The target is a HEAT repeat domain-containing protein from Gammaproteobacteria, possibly one domain of it: MSRERVSKGKIIQKKDEKVIKVLLTLKPEVSGDEFVSTFIKEFPSDWERVKKRYKEHERLTPKGKSHPMALPHQYLLNASKKIREQYANGKDLNELLIEFNTPKPKFVEETPKDIDKLMNKIQDLSSYEVRIEAVNKLGKFKCEKSILALTKCLSDDPVFDVRDTAYQRLIRFGCSINKPSKGQPYIDPEIQFKLQNVKSQLKDGFSQEKFTIKFKTMYPTEFDLQRYHQKNRFKHWLKSMIDNLPKT

The starting design is a 70-residue minibinder: DDEFLRGFMERYAYSMAQHAKASGLRVSSRAILEYARRKLTPEEYRRYRRYYYRQKAEFARKHGFEGVLV

The predicted pose of the binder on its target:
Amino acid sequence: MSRERVSKGKIIQKKDEKVIKVLLTLKPEVSGDEFVSTFIKEFPSDWERVKKRYKEHERLTPKGKSHPMALPHQYLLNASKKIREQYANGKDLNELLIEFNTPKPKFVEETPKDIDKLMNKIQDLSSYEVRIEAVNKLGKFKCEKSILALTKCLSDDPVFDVRDTAYQRLIRFGCSINKPSKGQPYIDPEIQFKLQNVKSQLKDGFSQEKFTIKFKTMYPTEFDLQRYHQKNRFKHWLKSMIDNLPKT
Amino acid sequence: DDEFLRGFMERYAYSMAQHAKASGLRVSSRAILEYARRKLTPEEYRRYRRYYYRQKAEFARKHGFEGVLV
């Protein structure tokens, strides 16, 4: 039997627009309580959904546990707080509404000022996370250098997530390119010899921490790729590999 | 002749099988032999393939790859 669960999804559709619509009828100095009272009058269906979701949390949360949803009145205070503060500080609500209703561009057709720094980061052999961050930043700027760098990542990067991120950015630019393959499970025929070379650079009785530092220094690409594939199991994986190195 | 083939198997088939084992994966004889094909001349590869299949069961027992090497 499946058990009943709290409903998911947004409670208030177009929340920020509705908050602004209410505030447009009120002074900037309005109290939070007056805001909530006015919101309830203008959007009674949304108020009913807030109360319903709260009742679901109350009914379905196990005894002795708490749930993150505030009481319905406080929920509305929390949901409107940022915009109410902006209004109290003099923000033009009509400008703010335009900002919410204007689609943000996915990229601009400019070369970023830090393009050379991004190009260096995309070549960081030891960190796929740094390369992914740089790929995403380059993907905000449709320019010749970004397209070339992203195309090279798509074709050459050993880490699938880097290739896929570059692909998604090139698609957004409107480039005609093929989706990258996830590829076969990574098995390196030479991993034992790489790790044996690392071991040979360390004194007997080395710690795994010292082995890891040396591994990264000597074989940054292999280190990065194994961190990517092993995830949280990387330390355990490395211990198993070290323990099973052939005798010298 | 057999010394070379044994050394090659203990170097590359071992590395692939142990890597698979440590990663919780399996590795096929086809994948192992595909790498060997790229590394060896056609004549060396034909000799290695025959040697590999003759030695596969004992190699797997010797190194504990029975559940890994498919």

The site comprises a target loop from Gln184 to Glu190, the helical residues Ile191 to Phe193, and a second helical region that includes Gln226, Gln230, Trp237, Met241 and Asn244. The binder lays its first helix across this surface, with support from its second. All structures and changes in binding described here are predictions, not measurements.

Each trial is compared with the working design, the best so far, which is initially the starting design. Residues numbered up to 70 belong to the binder, and higher numbers to the target.

## Trial 1: position 16

With p.Met16Tyr, predicted binding is greatly reduced. Tyrosine lies against target Ile187 and Pro189, as methionine does, but neighboring binder Ser15 loses its contact with Pro189 and its hydrogen bond to the Asp188 backbone. The rigid ring probably fits this loop less well than a flexible chain, despite new contacts elsewhere. Met16 stays.

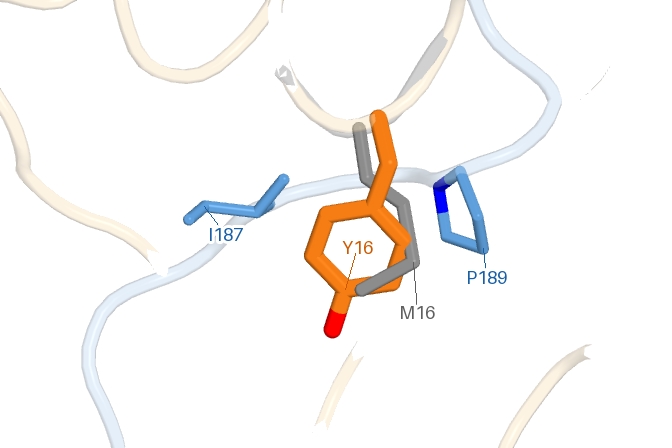
The p.Met16Tyr substitution beside target Ile187 and Pro189, with the old side chain gray, the new one orange and target residues blue. In every panel, a dashed line is a polar contact in that particular model; the text follows the consensus of the predictions, so the two can differ.

## Trial 2: positions 18 and 65

The pair p.Gln18Met/p.Phe65Leu leaves predicted binding essentially unchanged. In the first helix, methionine rests on target Asn244 just as glutamine does. Position 65, in a binder loop, has no lasting contact with the target as either residue. Neither substitution is adopted.

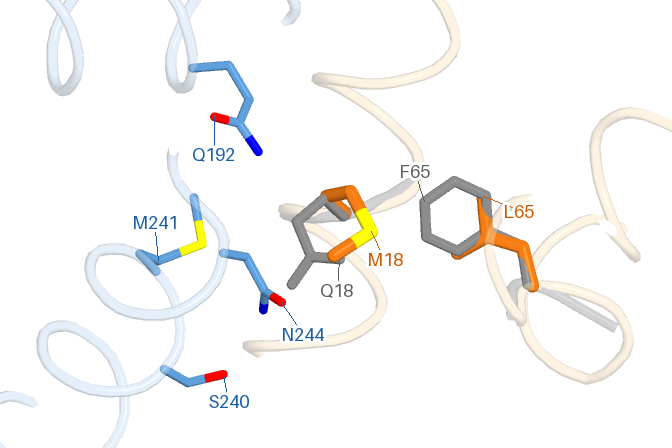
The p.Gln18Met/p.Phe65Leu variant, with target Gln192, Ser240, Met241 and Asn244.

## Trial 3: position 10

The calculation favors p.Glu10Tyr. Neither side chain makes steady contact with the target from this first-helix position, although binder Leu25 now settles against target Ile187. The contacts do not readily explain the gain, which may be an indirect effect on how the helix sits. Tyr10 enters the working design.

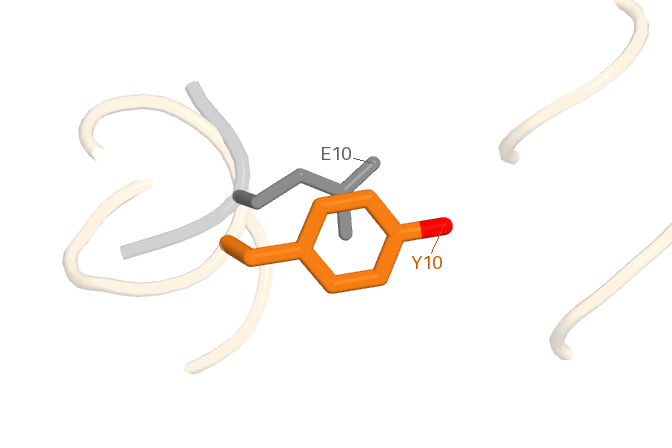
The p.Glu10Tyr substitution, with no target residue near enough to be drawn.

## Trial 4: positions 12 and 15

By the model, p.Tyr12Met/p.Ser15Ile is far less likely to bind. In the working design, Tyr12 covers target Pro189 and Glu190, while Ser15 hydrogen-bonds to the backbone of Asp188, Pro189, Ile191 and Gln192. The variant cannot be placed reliably on the target. Isoleucine is bulkier than serine and has no hydroxyl, a plausible cause, but the loss of the tyrosine ring may also contribute. Both substitutions are dropped.

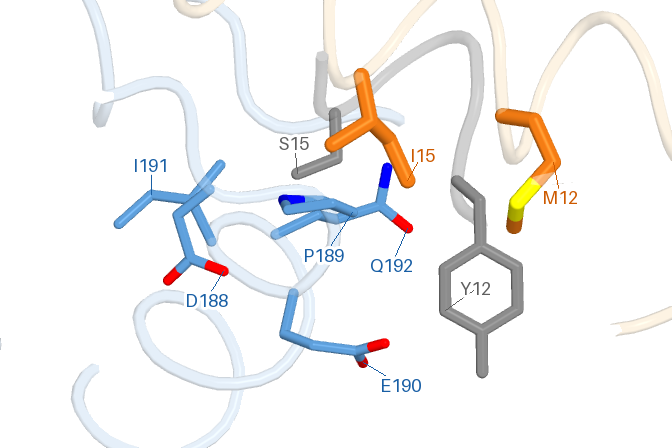
The p.Tyr12Met/p.Ser15Ile variant, with target residues Asp188 to Gln192.

## Trial 5: position 18

The substitution p.Gln18His is strongly disfavored by the calculation. Histidine keeps glutamine's contact with target Asn244, adds a hydrogen bond to it and reaches Met241. Binder Ser15, however, loses its bond to the Asp188 backbone. Accommodating the ring may disturb the helix, so that a local gain costs a more valuable interaction. Gln18 stays.

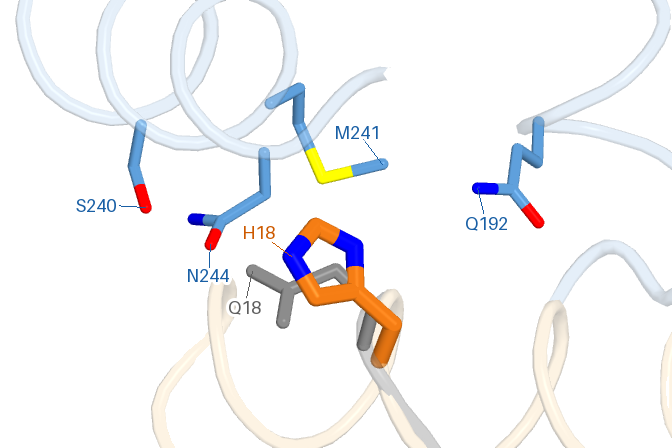
The p.Gln18His substitution, with target Gln192, Ser240, Met241 and Asn244.

## Trial 6: position 18

On its own, p.Gln18Met makes no appreciable difference to predicted binding. Methionine touches target Met241 as well as Asn244, and no contacts are lost elsewhere. The position seems to accept an unbranched, flexible chain, whether polar or nonpolar, more readily than histidine's ring. The working design keeps glutamine.

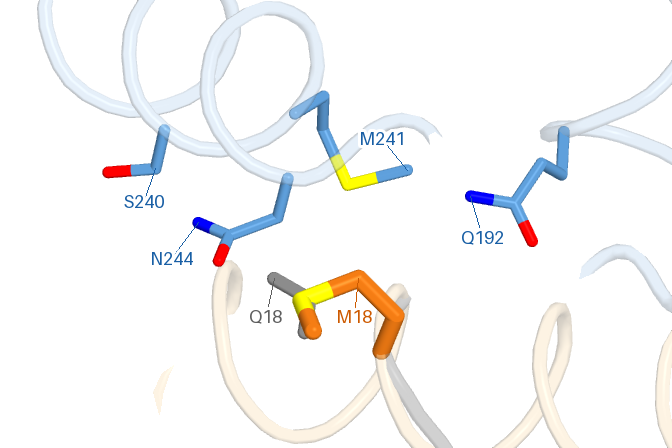
The p.Gln18Met substitution, with target Gln192, Ser240, Met241 and Asn244.

## Trial 7: position 14

Predicted binding is improved by p.Tyr14Arg. Tyrosine, in the first helix, leans on target Gln192 and hydrogen-bonds to the Asn244 backbone. Arginine instead forms a hydrogen bond to Gln192 and lies against Pro246. Its long chain and hydrogen-donating tip appear better suited to bridging these two parts of the site. Arg14 is carried forward.

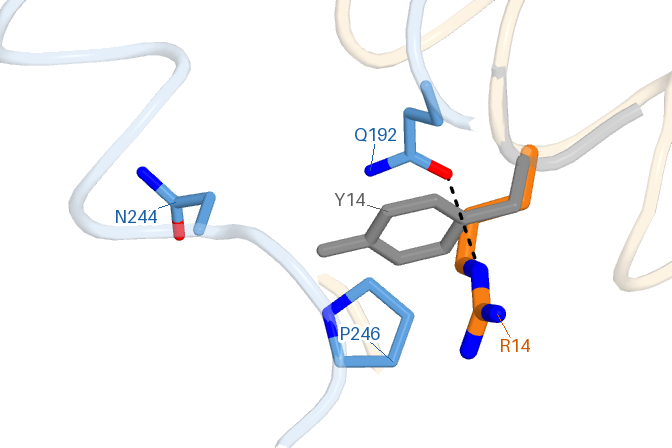
The p.Tyr14Arg substitution, with target Gln192, Asn244 and Pro246.

## Trial 8: positions 11 and 25

A large reduction in predicted binding follows p.Arg11Gly/p.Leu25Ala. Arg11 rests on target Phe193, which glycine only grazes. In the binder loop, Leu25 has light contact with Pro185, Tyr186 and Ile187 in this comparison, and alanine has none that persists. Binder Tyr12 and Ser15 also slip off Pro189. Lost packing and glycine's tendency to destabilize helices could both contribute, and the two substitutions cannot be judged separately. Neither is kept.

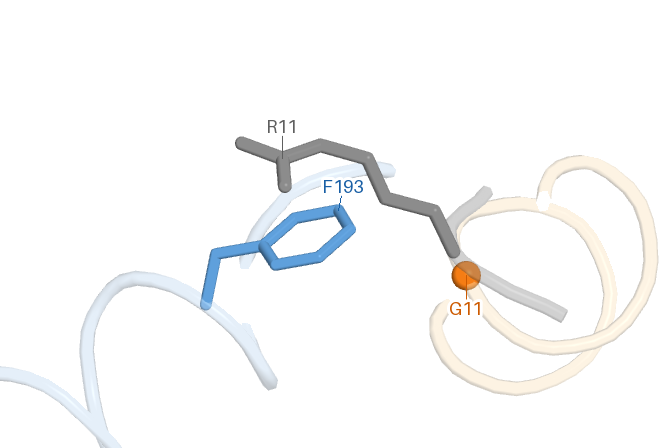
Position 11 of the p.Arg11Gly/p.Leu25Ala variant, with target Phe193.

## Trial 9: positions 18 and 31

The model makes p.Gln18Met/p.Ala31Arg more likely to bind. Ala31, in the second helix, has no steady target contact, whereas arginine lies along Gln184 and Ile187 and hydrogen-bonds to Gln184 and the Pro185 backbone. Met18 adds Gln192 to glutamine's contacts with Met241 and Asn244. Binder Tyr10 now touches Pro246 and bonds through its backbone to Gln192, while Arg14 bonds to the Asn244 backbone.

Because Met18 alone is neutral in trial 6, Arg31 is the likelier source of the gain. It is not tested alone, however, and the background now includes Arg14. Both substitutions join the working design.

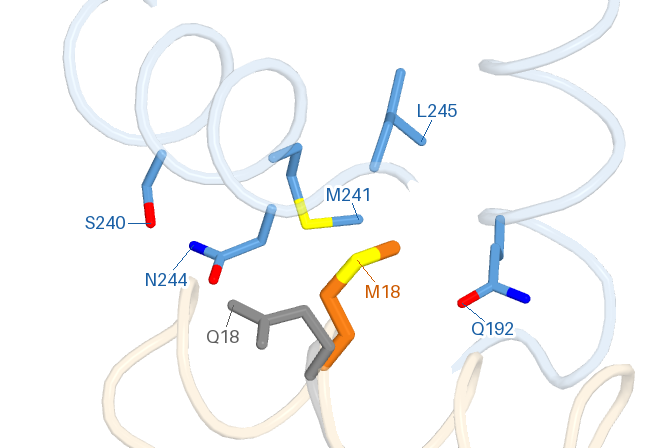
Position 18 of the p.Gln18Met/p.Ala31Arg variant, with target Gln192, Ser240, Met241, Asn244 and Leu245.

## Trial 10: positions 23 and 31

The calculation disfavors p.Ser23Ile/p.Arg31Thr. Ser23, at the end of the first helix, hydrogen-bonds to target Gln230 and Trp237, while isoleucine offers only packing on Ile187. Threonine loses arginine's contacts with the target loop, presumably for lack of reach, and binder His19 loses its bond to Gln226. Either substitution could account for the decline, and neither is retained.

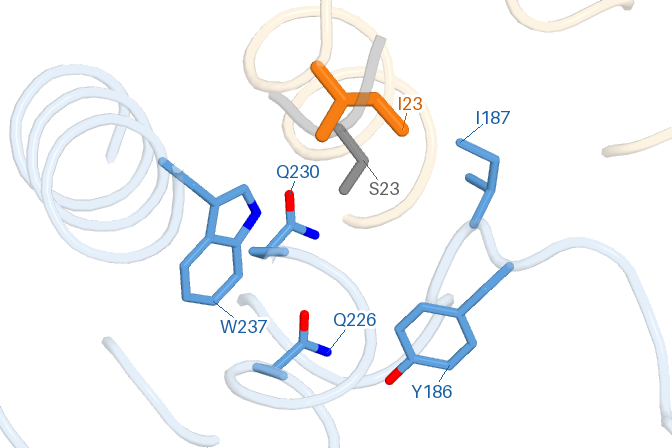
Position 23 of the p.Ser23Ile/p.Arg31Thr variant, with target Tyr186, Ile187, Gln226, Gln230 and Trp237.

## Trial 11: position 14

With p.Arg14Ala, the design becomes much less likely to bind, by the model. Alanine loses arginine's hydrogen bonds to target Gln192 and the Asn244 backbone, along with its packing on Gln192 and Pro246. The binder shifts on the target, and its His19 and Ala20 leave Met241 and Ile187, respectively. A long, hydrogen-bonding side chain here seems to help position the whole helix. Arg14 stays.

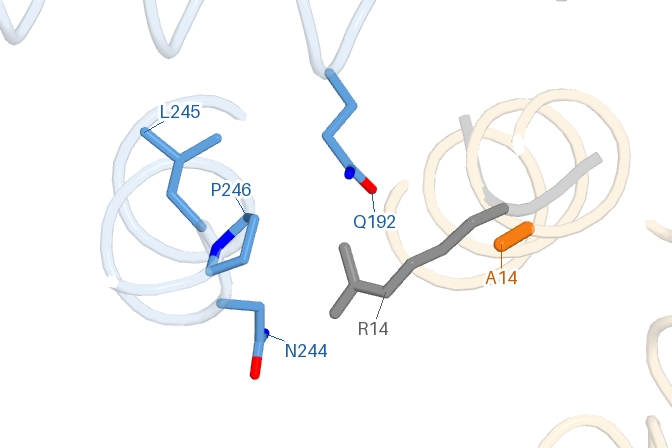
The p.Arg14Ala substitution, with target Gln192, Asn244, Leu245 and Pro246.

## Trial 12: position 19

Predicted binding is sharply reduced by p.His19Leu. Histidine sits among target Tyr186, Ile187, Asp188, Ile191, Trp237 and Met241, hydrogen-bonding to Gln226 and the Asp188 backbone. Leucine keeps most of the packing but loses Tyr186 and the hydrogen bonds, and binder Ala20 and Leu25 come away from Ile187. Although its lining is largely hydrophobic, this pocket appears to need a partner for its polar groups. His19 is retained.

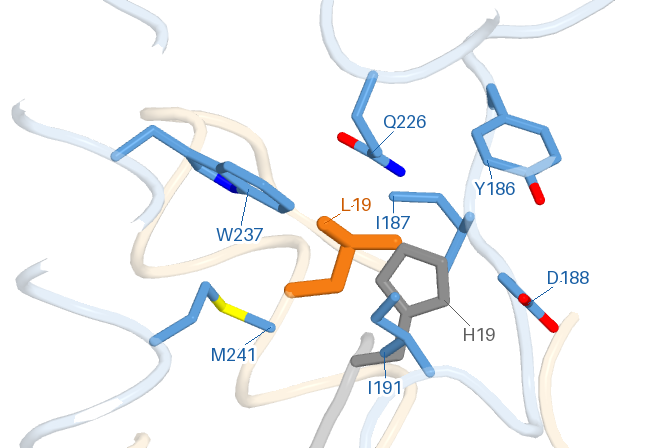
The p.His19Leu substitution, with target Tyr186, Ile187, Asp188, Ile191, Gln226, Trp237 and Met241.

## Trial 13: positions 11 and 16

The pair p.Arg11Ser/p.Met16His is heavily disfavored by the calculation. It removes the side chains that cover target Phe193 and the Ile187 and Pro189 patch, and no dependable bound arrangement emerges. The result agrees with the earlier setbacks on shortening residue 11 and placing a ring at 16, but cannot apportion the loss. The working design stands.

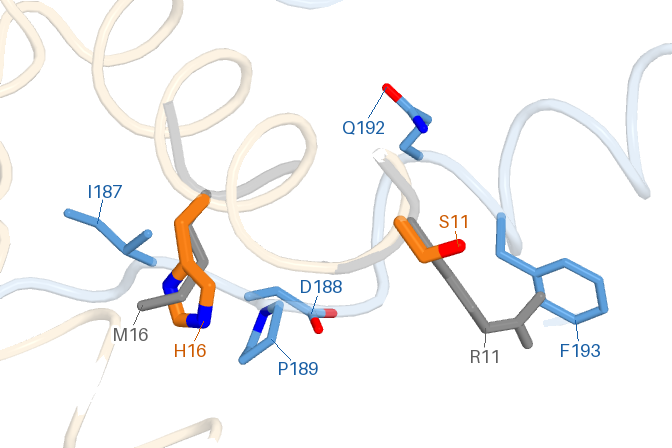
The p.Arg11Ser/p.Met16His variant laid onto the working design's pose, with target Ile187, Asp188, Pro189, Gln192 and Phe193.

## Trial 14: position 25

For p.Leu25Lys, predicted binding is greatly reduced. Leucine packs against target Ile187, whereas lysine finds no stable contact. Binder Ala20 also loses Ile187, His19 loses Met241, and Arg31 no longer lies along Gln184. Leu25 probably completes a nonpolar cluster around Ile187, a role that suits a charged side chain poorly. Leucine stays.

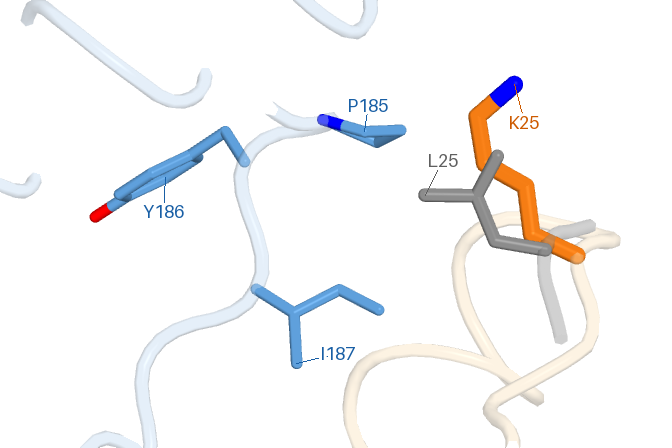
The p.Leu25Lys substitution, with target Pro185, Tyr186 and Ile187.

## Trial 15: position 15

The model rates p.Ser15Arg far less likely to bind. All of serine's hydrogen bonds to the target backbone disappear, leaving arginine touching only Pro189. Binder Tyr10 and Arg11 lose their contacts too. Arginine can donate hydrogen bonds, but it is probably too large for a place where the helix approaches the target backbone so closely. Ser15 is kept.

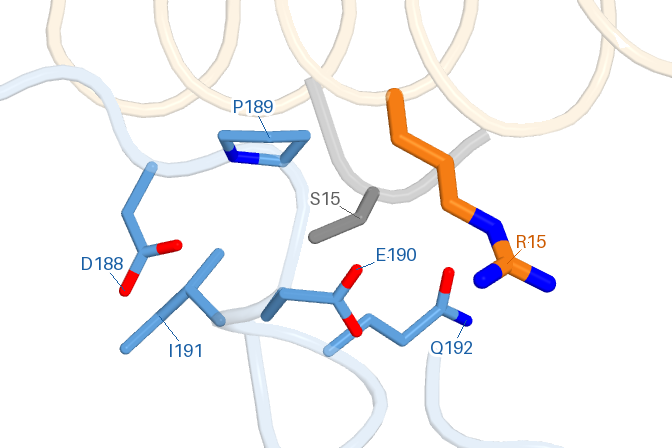
The p.Ser15Arg substitution, with target residues Asp188 to Gln192.

## Trial 16: positions 12 and 25

Predicted binding is reduced with p.Tyr12Asn/p.Leu25Val. Asparagine gives up tyrosine's contacts with target Pro189 and Glu190, and nearby binder Arg11 loses Phe193. Valine preserves the contact with Ile187 and adds Pro185. This pattern points to the missing aromatic ring as the main cost, though neither substitution is isolated. Both are discarded.

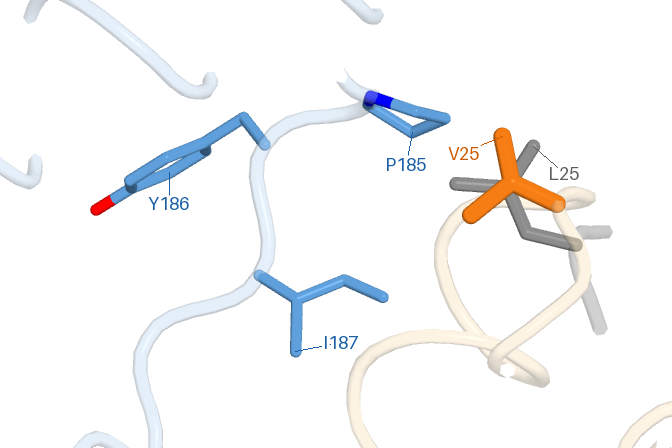
Position 25 of the p.Tyr12Asn/p.Leu25Val variant, with target Pro185, Tyr186 and Ile187.

## Trial 17: position 23

The calculation strongly disfavors p.Ser23Asp. Aspartate hydrogen-bonds to target Gln230 and Trp237 just as serine does, yet binder His19 loses its packing on Trp237 and Met241, and Ala20 leaves Ile187. The added charge and size may be hard to accommodate beside the histidine pocket, even with the same hydrogen-bond partners. Ser23 remains.

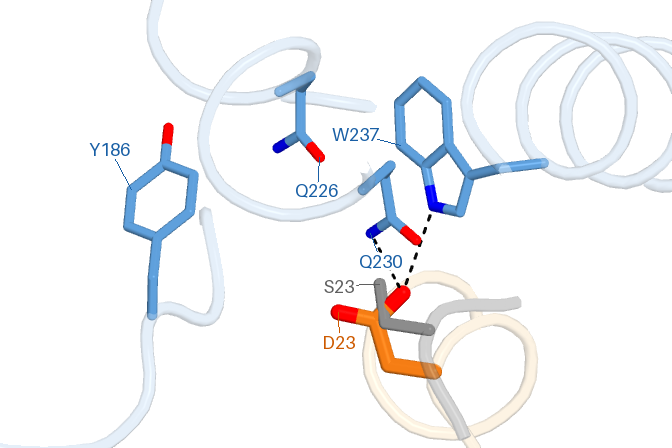
The p.Ser23Asp substitution, with target Tyr186, Gln226, Gln230 and Trp237.

## Trial 18: positions 15 and 23

By the model, p.Ser15Ala/p.Ser23Ala is less likely to bind. Ala15 keeps only packing on target Gln192, Ala23 merely brushes Gln230, Arg233 and Trp237, and the serines' hydrogen bonds are gone. The decline is milder than with Arg15 or Asp23, suggesting that small size matters at these positions and that at least one of the hydroxyls adds something further. Both serines stay.

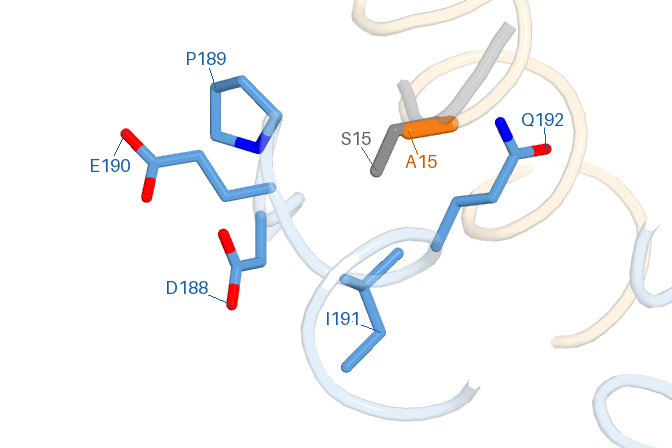
Position 15 of the p.Ser15Ala/p.Ser23Ala variant, with target residues Asp188 to Gln192.

## The resulting design

The best design is the one from trial 9, which carries p.Glu10Tyr/p.Tyr14Arg/p.Gln18Met/p.Ala31Arg. Its predicted binding is greatly improved over the start, and its interface is modelled with confidence.

Its sequence is: DDEFLRGFMYRYARSMAMHAKASGLRVSSRRILEYARRKLTPEEYRRYRRYYYRQKAEFARKHGFEGVLV

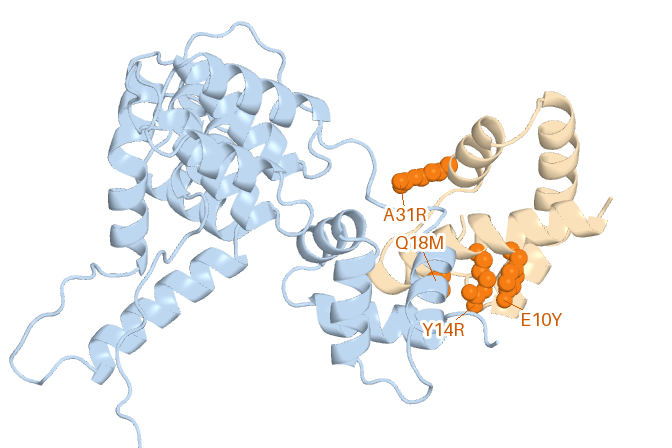
The whole final complex, with the target pale blue, the binder pale orange and side chains that differ from the start as orange spheres.

## What the target wants

The predictions favor a helix held close to the target loop by precisely fitted polar residues. Binder position 15 suits a small serine that bonds to the backbone between Asp188 and Gln192. Position 19 suits histidine, which both fills the pocket and bonds to Gln226 and Asp188, and position 23 suits a small, neutral partner for Gln230 and Trp237.

Around this core, the calculation favors flexible Met16 over target Ile187 and Pro189, and a nonpolar residue 25 against Ile187. Arginine is the preferred residue among those tried at 14, linking Gln192 to Asn244 and Pro246. Tyr10 is also favored, for less evident reasons, and position 18 accepts glutamine or methionine. The support for Arg11 on Phe193, Tyr12 on Pro189 and Arg31 along Gln184 to Ile187 comes only from paired substitutions and is less certain.

The predictions argue against bulk at 15, the rings tried at 16 and 18, a purely hydrophobic residue at 19, negative charge at 23, positive charge at 25 and truncation at 14. A new local contact is a poor bargain in these models when it unsettles the core around Ser15 and His19.